# Nanobody mutations against a Lysinibacillus 4'-phosphopantetheinyl transferase domain-containing protein

Target sequence: MTKCNQLNIYLYKTQHVNKYNSDLFKRFLLLKEAGLADVQFQYGPYGKPFVHVPDVHFNISHSGQYLAGAVSTCSFIGIDIERIKPIDFDCIDFFMSEKEISYFKEIRLKEEKLDYFYTIWTLKEAYSKMLGMGLHMKLTEISMDNQQIKPTLKDVFCHSIRVDNLYRLSLICSQEMNLNVIHITEDLIIQELKHNQFI

Starting nanobody, the binder, numbered sequentially along its chain: EVQLVESGGGLVQTGDSLRLSCAASGSVSNINSSAWFRQAPGKQRELVARVDNDGSTAYADFAKVRFTISRDTAKQTVYLQMSSLRPEDTAVYYCAVAKGIDVYWGQGTQVTVSS

Computed backbone of the complex, before any changes:
Amino acid sequence: MTKCNQLNIYLYKTQHVNKYNSDLFKRFLLLKEAGLADVQFQYGPYGKPFVHVPDVHFNISHSGQYLAGAVSTCSFIGIDIERIKPIDFDCIDFFMSEKEISYFKEIRLKEEKLDYFYTIWTLKEAYSKMLGMGLHMKLTEISMDNQQIKPTLKDVFCHSIRVDNLYRLSLICSQEMNLNVIHITEDLIIQELKHNQFI
Amino acid sequence: EVQLVESGGGLVQTGDSLRLSCAASGSVSNINSSAWFRQAPGKQRELVARVDNDGSTAYADFAKVRFTISRDTAKQTVYLQMSSLRPEDTAVYYCAVAKGIDVYWGQGTQVTVSS
Repeated sequence: MTKCNQLNIYLYKTQHVNKYNSDLFKRFLLLKEAGLADVQFQYGPYGKPFVHVPDVHFNISHSGQYLAGAVSTCSFIGIDIERIKPIDFDCIDFFMSEKEISYFKEIRLKEEKLDYFYTIWTLKEAYSKMLGMGLHMKLTEISMDNQQIKPTLKDVFCHSIRVDNLYRLSLICSQEMNLNVIHITEDLIIQELKHNQFI
Repeated sequence: EVQLVESGGGLVQTGDSLRLSCAASGSVSNINSSAWFRQAPGKQRELVARVDNDGSTAYADFAKVRFTISRDTAKQTVYLQMSSLRPEDTAVYYCAVAKGIDVYWGQGTQVTVSS
């Protein structure tokens, strides 16, 4: 099992995300990182899966061709992945803080504006998922630029990367973690699940 | 999909009041925020006021004293009460709602304030 200060982020690329490969991915994550087989998933009011196992925190996200997920036995986590695509920036008034909007307006290049947009959005989505609050959070009162997160856990650690230069992946943790990004294939998922007689 | 229908715009004189209404229909669950924007000729669209799910509000500086946003959750309607109107307030006023980064817009209602 992974050390308490380490977190593996799994990226599973597929032709299209569906219920079958999402279920395989969730089961793989819990087996590989928590040693749990044959778990029953519960679903929150916003459709996000969870398990009733003490001290097991997991979260998944999908966008385009990717499923992203992580499991921790030490940290609360939230993860969000989004395909970067052209968008009207009219929505920034709904989720960016005043400081974030001010900085956003100073960015001159459209590609850099778009990158900042998805960075802030995926971080705020990941944070709301870690807290389990969904769209009920007041996203404009949280600022990721200066780490001022209210009302928040005492410690919040933000991470954000590009995936295939086409996606933004963000992770929020409640403690400092050493992150590894692991690309996996369907064959590896199936091999792991079959070896443990899960499928 | 959310459909938005604005009403209440028109021609008024300086000093008058207007109340704009925005009725939402369709998939109205999971709206996190509702807002009024305006766009004057030759200018960019700008936020006027926003109301969030918990009822908290935010206003642009020009609107803080003279305008009030409110929401009737039972009617799925958002209001903008505008008072002490000035010629500078002449614009098309747009209702908007957000579900995450998806923003739904009304077609706009014209407000014209004459001297």

Every structure and change in binding here is a computed prediction, not a measurement.

## Ala35→Val/Ala98→Gly

Problem: Would you expect Ala35→Val/Ala98→Gly to destabilise the binder–target complex?

Solution: Yes, the complex is likely destabilised. Both binder alanines, in CDR1 and CDR3 respectively, rest against the target's Phe94, and the mutant has no reliable pose. Valine may crowd the ring, or glycine may remove its support. The starting design remains the current lead.

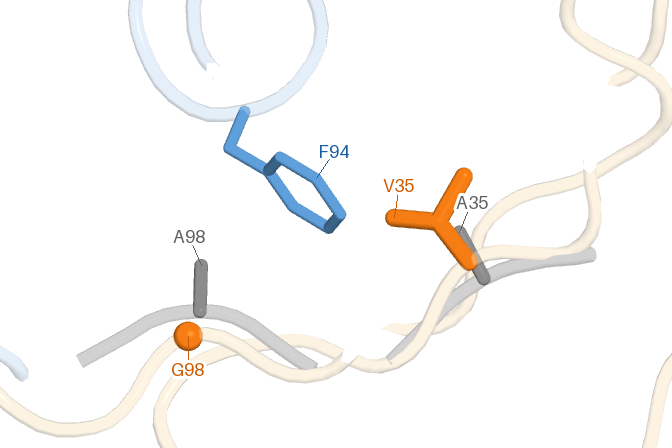
Ala35→Val/Ala98→Gly laid onto the earlier pose near target Phe94, with old side chains gray, new ones orange and target residues blue. Each close-up shows one of several predicted models, with close polar atoms joined by dashes; some don't hold up in repeat predictions, and the text doesn't count them.

## Val28→Thr/Ala58→His

Problem: Is Val28→Thr/Ala58→His predicted to bind more tightly than the current lead?

Solution: Yes, more tightly, and both mutations are carried forward. CDR1 position 28 makes no lasting target contact either way. In CDR2, His58 grazes the target's Glu98, whereas alanine had no steady partner. Histidine can complement an acid, but so faint a contact hardly explains the gain.

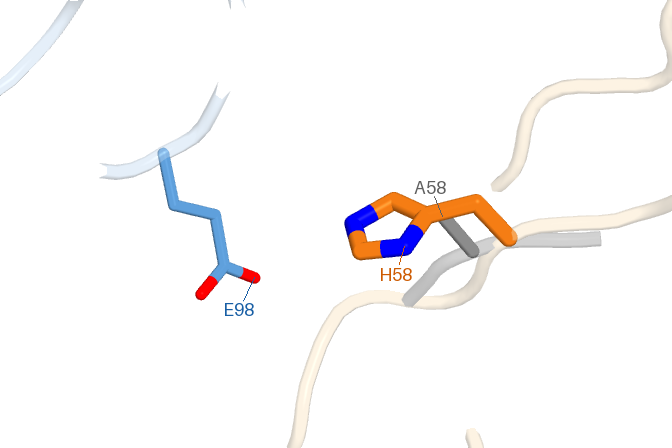
Ala58→His near target Glu98.

## Asp52→Glu

Problem: What is your verdict on Asp52→Glu: a help, a hindrance, or neither for predicted binding?

Solution: Neither, really, so the current lead stays. In CDR2, aspartate brushes the target's Lys138 and Thr140, while the longer glutamate brushes only Thr140. Binder Ala96 gains contact with target Phe94. Either acid seems acceptable at this peripheral position.

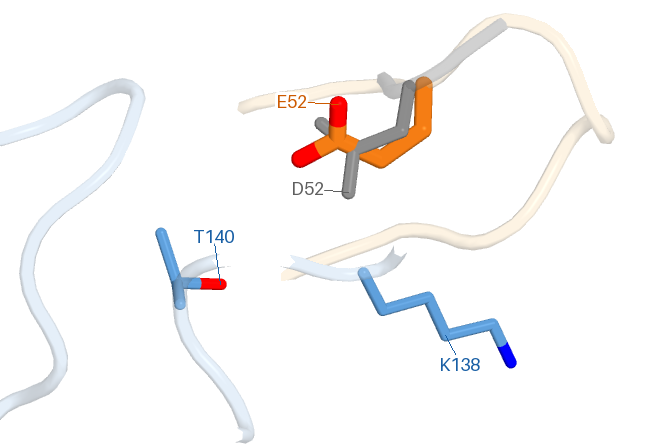
Asp52→Glu near target Lys138 and Thr140.

## Ser34→Glu

Problem: Does Ser34→Glu help or hurt predicted binding?

Solution: Neither, and it is not kept. This CDR1 serine only skims the target's Phe94, and glutamate finds no steady partner. The new charge probably lies clear of the interface.

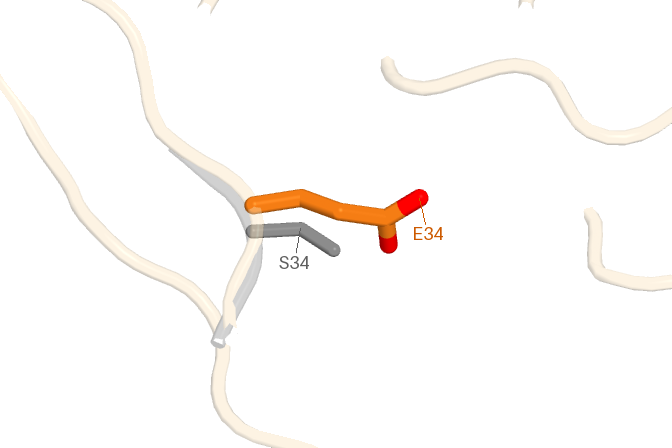
Ser34→Glu, with no target residue close enough to be drawn.

## Asn30→Gly/Ala98→Arg

Problem: Would you expect Asn30→Gly/Ala98→Arg to destabilise the complex?

Solution: No, it is likely stabilised a great deal, and this mutant becomes the current lead. CDR1 position 30 grazes the target's Leu135 before and after. In CDR3, Ala98 reaches only target Phe94, but arginine also lies against Phe95 and Leu139. Its long hydrocarbon stem and flat tip can both suit an aromatic surface, although the pair alone cannot apportion credit.

Binder Arg45, Ala96 and Val103 add packing with target Asp90, Phe94 and Phe95, respectively. Meanwhile binder Asn32 eases away from target Leu135, and binder Ile101 from target Ile87.

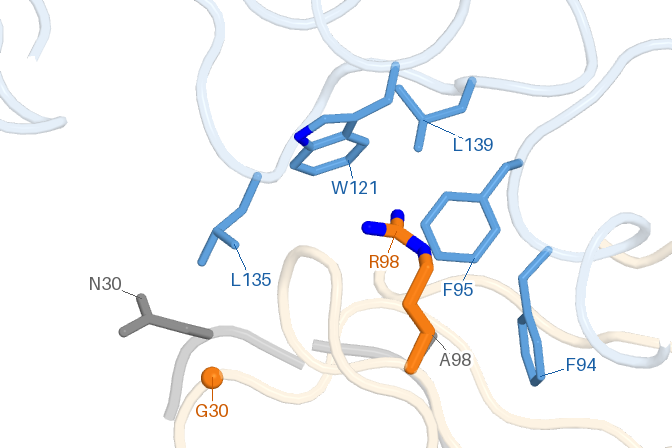
Asn30→Gly/Ala98→Arg near target Phe94, Phe95, Trp121, Leu135 and Leu139.

## Arg50→Leu/Arg98→Ala

Problem: Is Arg50→Leu/Arg98→Ala expected to bind more tightly than the current lead?

Solution: No, far less tightly, so it is dropped. The binder's Arg50, in CDR2, hydrogen-bonds to the target's Asp93 backbone and to Thr140, and lies against Phe94 and Thr140. Leucine's side chain cannot form such bonds, and alanine lacks the reach of Arg98. No dependable pose emerges, and either loss could be responsible.

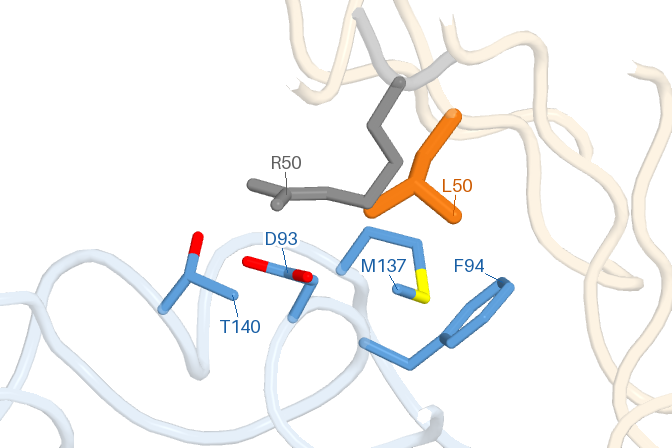
Arg50→Leu near target Asp93, Phe94, Met137 and Thr140.

## Arg98→Ala

Problem: Is Arg98→Ala alone a help, a hindrance, or neither for predicted binding?

Solution: A major hindrance, and arginine stays. Alanine keeps the target's Phe94 but gives up Phe95 and Leu139. The binder's Arg45 also loses its packing and salt bridge with target Asp90, and binder Ala96 leaves Phe94, though binder Ile101 regains target Ile87. Because Gly30 is still present, this mutant points to Arg98 as a major source of the earlier gain.

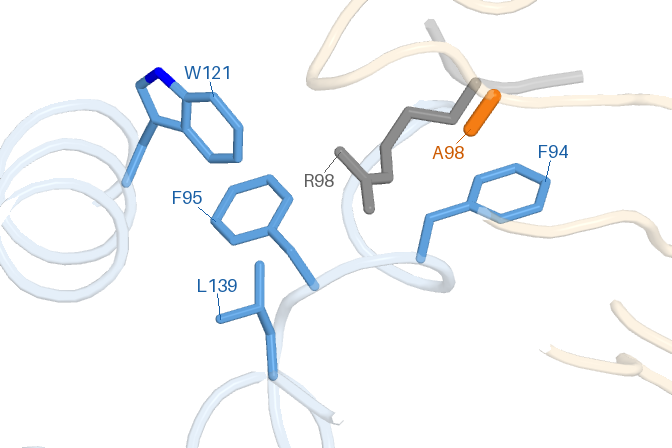
Arg98→Ala near target Phe94, Phe95, Trp121 and Leu139.

## Ala35→Trp/Arg98→Ile

Problem: Does Ala35→Trp/Arg98→Ile help or hurt predicted binding?

Solution: It hurts badly and is discarded. The model cannot settle on a pose. Tryptophan may be too bulky for the place alanine occupies beside the target's Phe94, while the short, branched isoleucine may fail to span Phe94, Phe95 and Leu139 as arginine does.

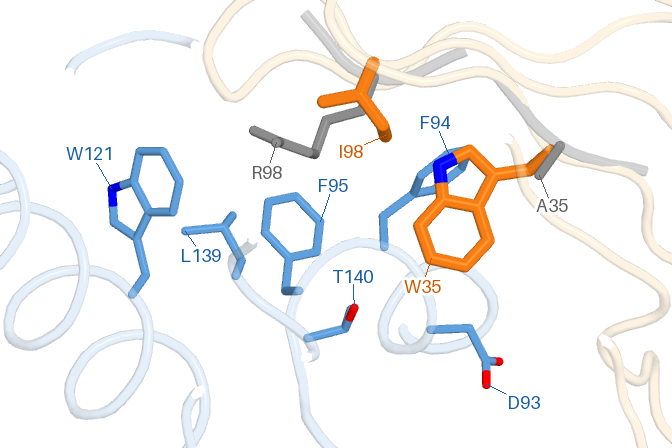
Ala35→Trp/Arg98→Ile laid onto the earlier pose near target Asp93, Phe94, Phe95, Trp121, Leu139 and Thr140.

## Asn32→Glu/Arg50→Tyr

Problem: Would you expect Asn32→Glu/Arg50→Tyr to destabilise the complex?

Solution: Yes, it is likely destabilised, and the current lead stands. In CDR1, Glu32 sits more firmly against the target's Leu135 than asparagine does. Tyr50 still touches and hydrogen-bonds to target Thr140, but loses Phe94 and the bond to the Asp93 backbone. Binder Arg98 also slips off target Leu139. Tyrosine seems to do only part of arginine's job, though Glu32 may share the blame.

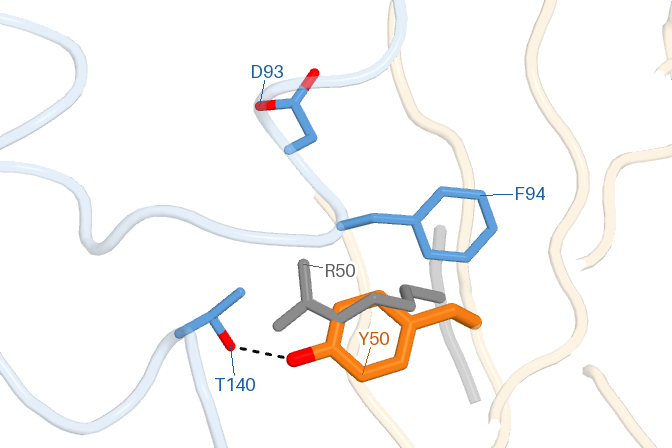
Arg50→Tyr near target Asp93, Phe94 and Thr140.

## Asn32→Tyr/Ile101→Met

Problem: Is Asn32→Tyr/Ile101→Met predicted to bind more tightly than the current lead?

Solution: No, much less tightly, and neither mutation is kept. Tyr32 trades a faint contact with the target's Leu135 for Met137 and Lys138. In CDR3, Ile101 nestles among target Phe117, Tyr118 and Trp121, of which methionine retains only Trp121. Binder Trp105 also loses target Cys91. Branched isoleucine may fill this aromatic patch better than flexible methionine, but the tyrosine could also be costly.

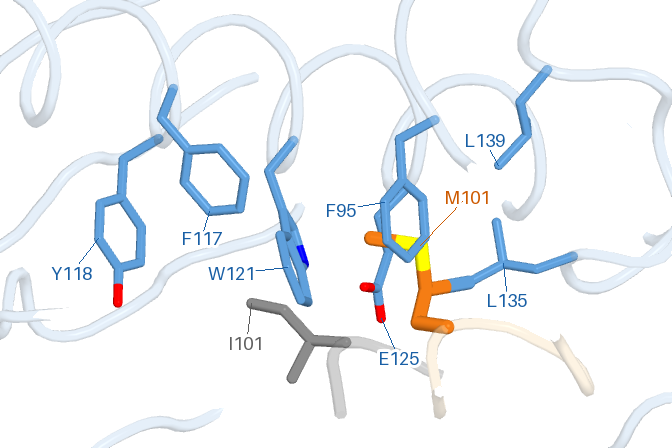
Ile101→Met near target Phe95, Phe117, Tyr118, Trp121, Glu125, Leu135 and Leu139.

## Ala35→Met/Gly100→His

Problem: How would you judge Ala35→Met/Gly100→His: a help, a hindrance, or neither for predicted binding?

Solution: A serious hindrance, so it is set aside. In the current lead, Ala35 meets the target's Phe94, and Gly100 in CDR3 skims target Phe95 and Trp121. The mutant has no trustworthy pose. Both mutations add bulk near aromatic rings, so crowding at either site is plausible.

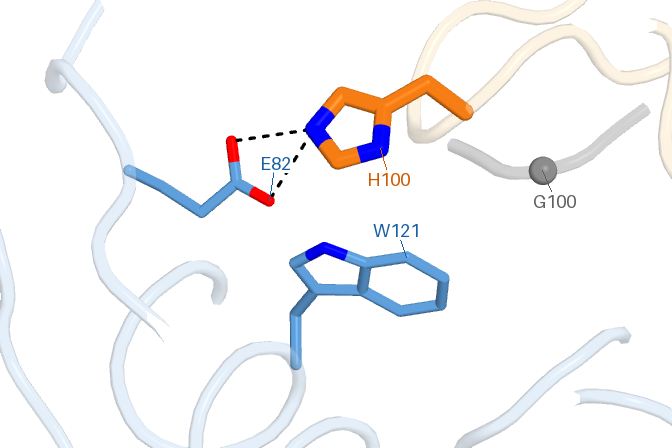
Gly100→His near target Glu82 and Trp121.

## Arg50→Glu/Val103→Phe

Problem: Does Arg50→Glu/Val103→Phe help or hurt predicted binding?

Solution: It hurts greatly, and the current lead is unchanged. The mutant cannot be placed with confidence. Glutamate cannot donate arginine's hydrogen bonds, and it brings negative charge toward the target's Asp93. In CDR3, Val103 already fits against target Cys91, Phe94 and Phe95, where phenylalanine may lack room.

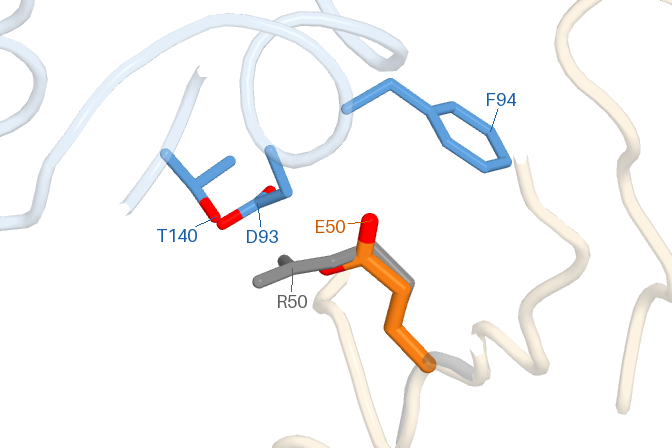
Arg50→Glu laid onto the earlier pose near target Asp93, Phe94 and Thr140.

## Asn53→Phe

Problem: Would you expect Asn53→Phe to destabilise the complex?

Solution: No, it is likely stabilised, and the mutant becomes the current lead. This CDR2 asparagine only brushes the target's Leu135, whereas phenylalanine settles against His136 in the same loop. Contact between the two rings probably supplies the gain.

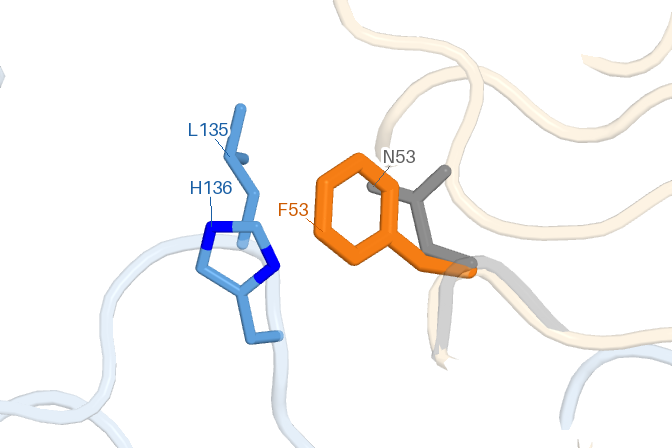
Asn53→Phe near target Leu135 and His136.

## Ser33→Ile

Problem: Is Ser33→Ile expected to bind more tightly than the current lead?

Solution: No, far less tightly, so serine stays. Ser33 in CDR1 lies against the target's Phe94, and with isoleucine no convincing pose is found. A hydrophobic side chain might seem to suit the ring, but this one is probably too large.

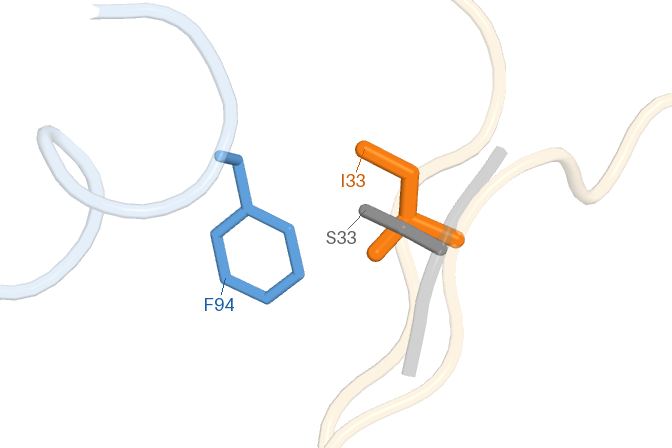
Ser33→Ile near target Phe94.

## Ser33→Ala

Problem: Is Ser33→Ala a help, a hindrance, or neither for predicted binding?

Solution: Neither, really, and it is not adopted. Alanine meets the target's Phe94 as serine does. Taken with the isoleucine mutant, this suggests that small size matters here and the hydroxyl is dispensable.

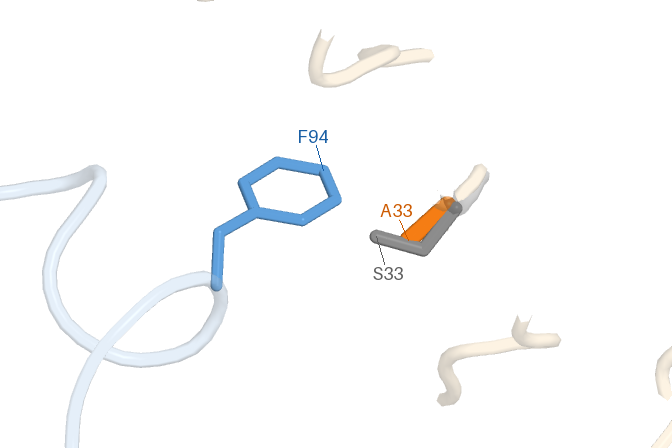
Ser33→Ala near target Phe94.

## Phe53→Arg/Arg98→Pro

Problem: Does Phe53→Arg/Arg98→Pro help or hurt predicted binding?

Solution: It hurts severely and is rejected. Arg53 loses the target's His136 and finds no steady replacement. Pro98 keeps target Phe94 but not Phe95 or Leu139. Binder Arg45, Ala96 and Val103 lose their packing with target Asp90, Phe94 and Phe95, respectively, while binder Ile101 regains target Ile87. The resemblance to Arg98→Ala suggests lost reach, probably compounded by the missing Phe53 ring.

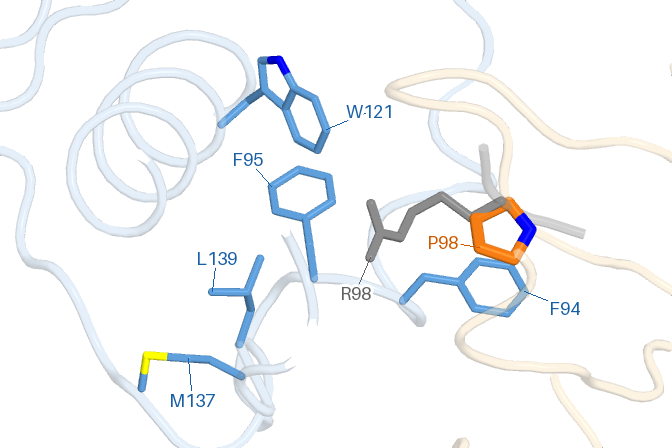
Arg98→Pro near target Phe94, Phe95, Trp121, Met137 and Leu139.

## Phe53→Gly/Arg98→Lys

Problem: Would you expect Phe53→Gly/Arg98→Lys to destabilise the complex?

Solution: Yes, it is likely destabilised a great deal, and the current lead stays. The mutant's pose is unresolved. Glycine removes the ring that meets the target's His136. Lysine keeps the charge of Arg98 but lacks its flat guanidinium group, which may matter beside target Phe94 and Phe95. The two effects cannot be separated.

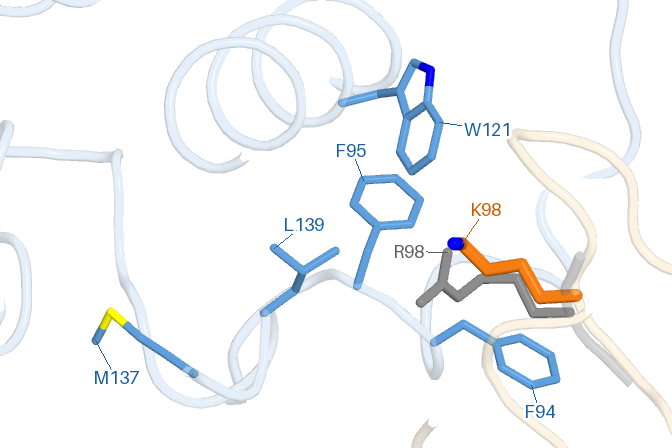
Arg98→Lys near target Phe94, Phe95, Trp121, Met137 and Leu139.

## What this target wants from a binder

The best design overall carries Val28→Thr/Asn30→Gly/Asn53→Phe/Ala58→His/Ala98→Arg. It has a confidently modelled interface and is predicted to bind far better than the starting nanobody.

Final sequence: EVQLVESGGGLVQTGDSLRLSCAASGSTSGINSSAWFRQAPGKQRELVARVDFDGSTHYADFAKVRFTISRDTAKQTVYLQMSSLRPEDTAVYYCAVRKGIDVYWGQGTQVTVSS

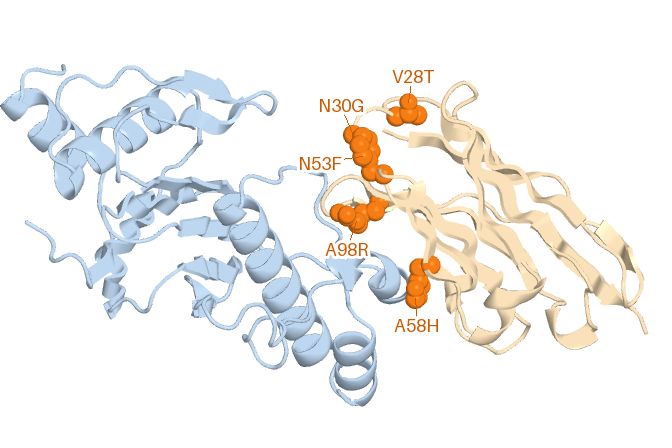
The whole final complex, with the target pale blue, the binder pale orange and side chains that differ from the start as orange spheres.

The interface centres on the target's helical Phe94. The predictions favor arginine at binder position 98, reaching across target Phe94, Phe95 and Leu139, and a small serine or alanine at binder position 33. On evidence from paired mutations only, they also favor the binder's compact Ala35 and Gly100, branched hydrophobic Ile101 and Val103, and Arg50, which hydrogen-bonds to the target's Asp93 backbone and Thr140.

Along the neighbouring target loop, the predictions favor an aromatic ring at binder position 53 against His136. Binder Asn32 hydrogen-bonds to the target's Leu135 backbone, while binder Asp54 and Ser56 engage target Lys138 through a salt bridge and a hydrogen bond. In the binder's framework, Arg45 pairs with target Asp88 and Asp90, and Phe37, Leu47 and Trp105 cover the target helix from Asp90 to Phe94. Positions 54 and 56 and these framework residues remain untested.

Binder positions 34 and 52 tolerate glutamate without predicted benefit. The predictions argue against shortening Arg98, giving up the hydrogen bonds of Arg50, or adding bulk at the small binder positions around the target's Phe94.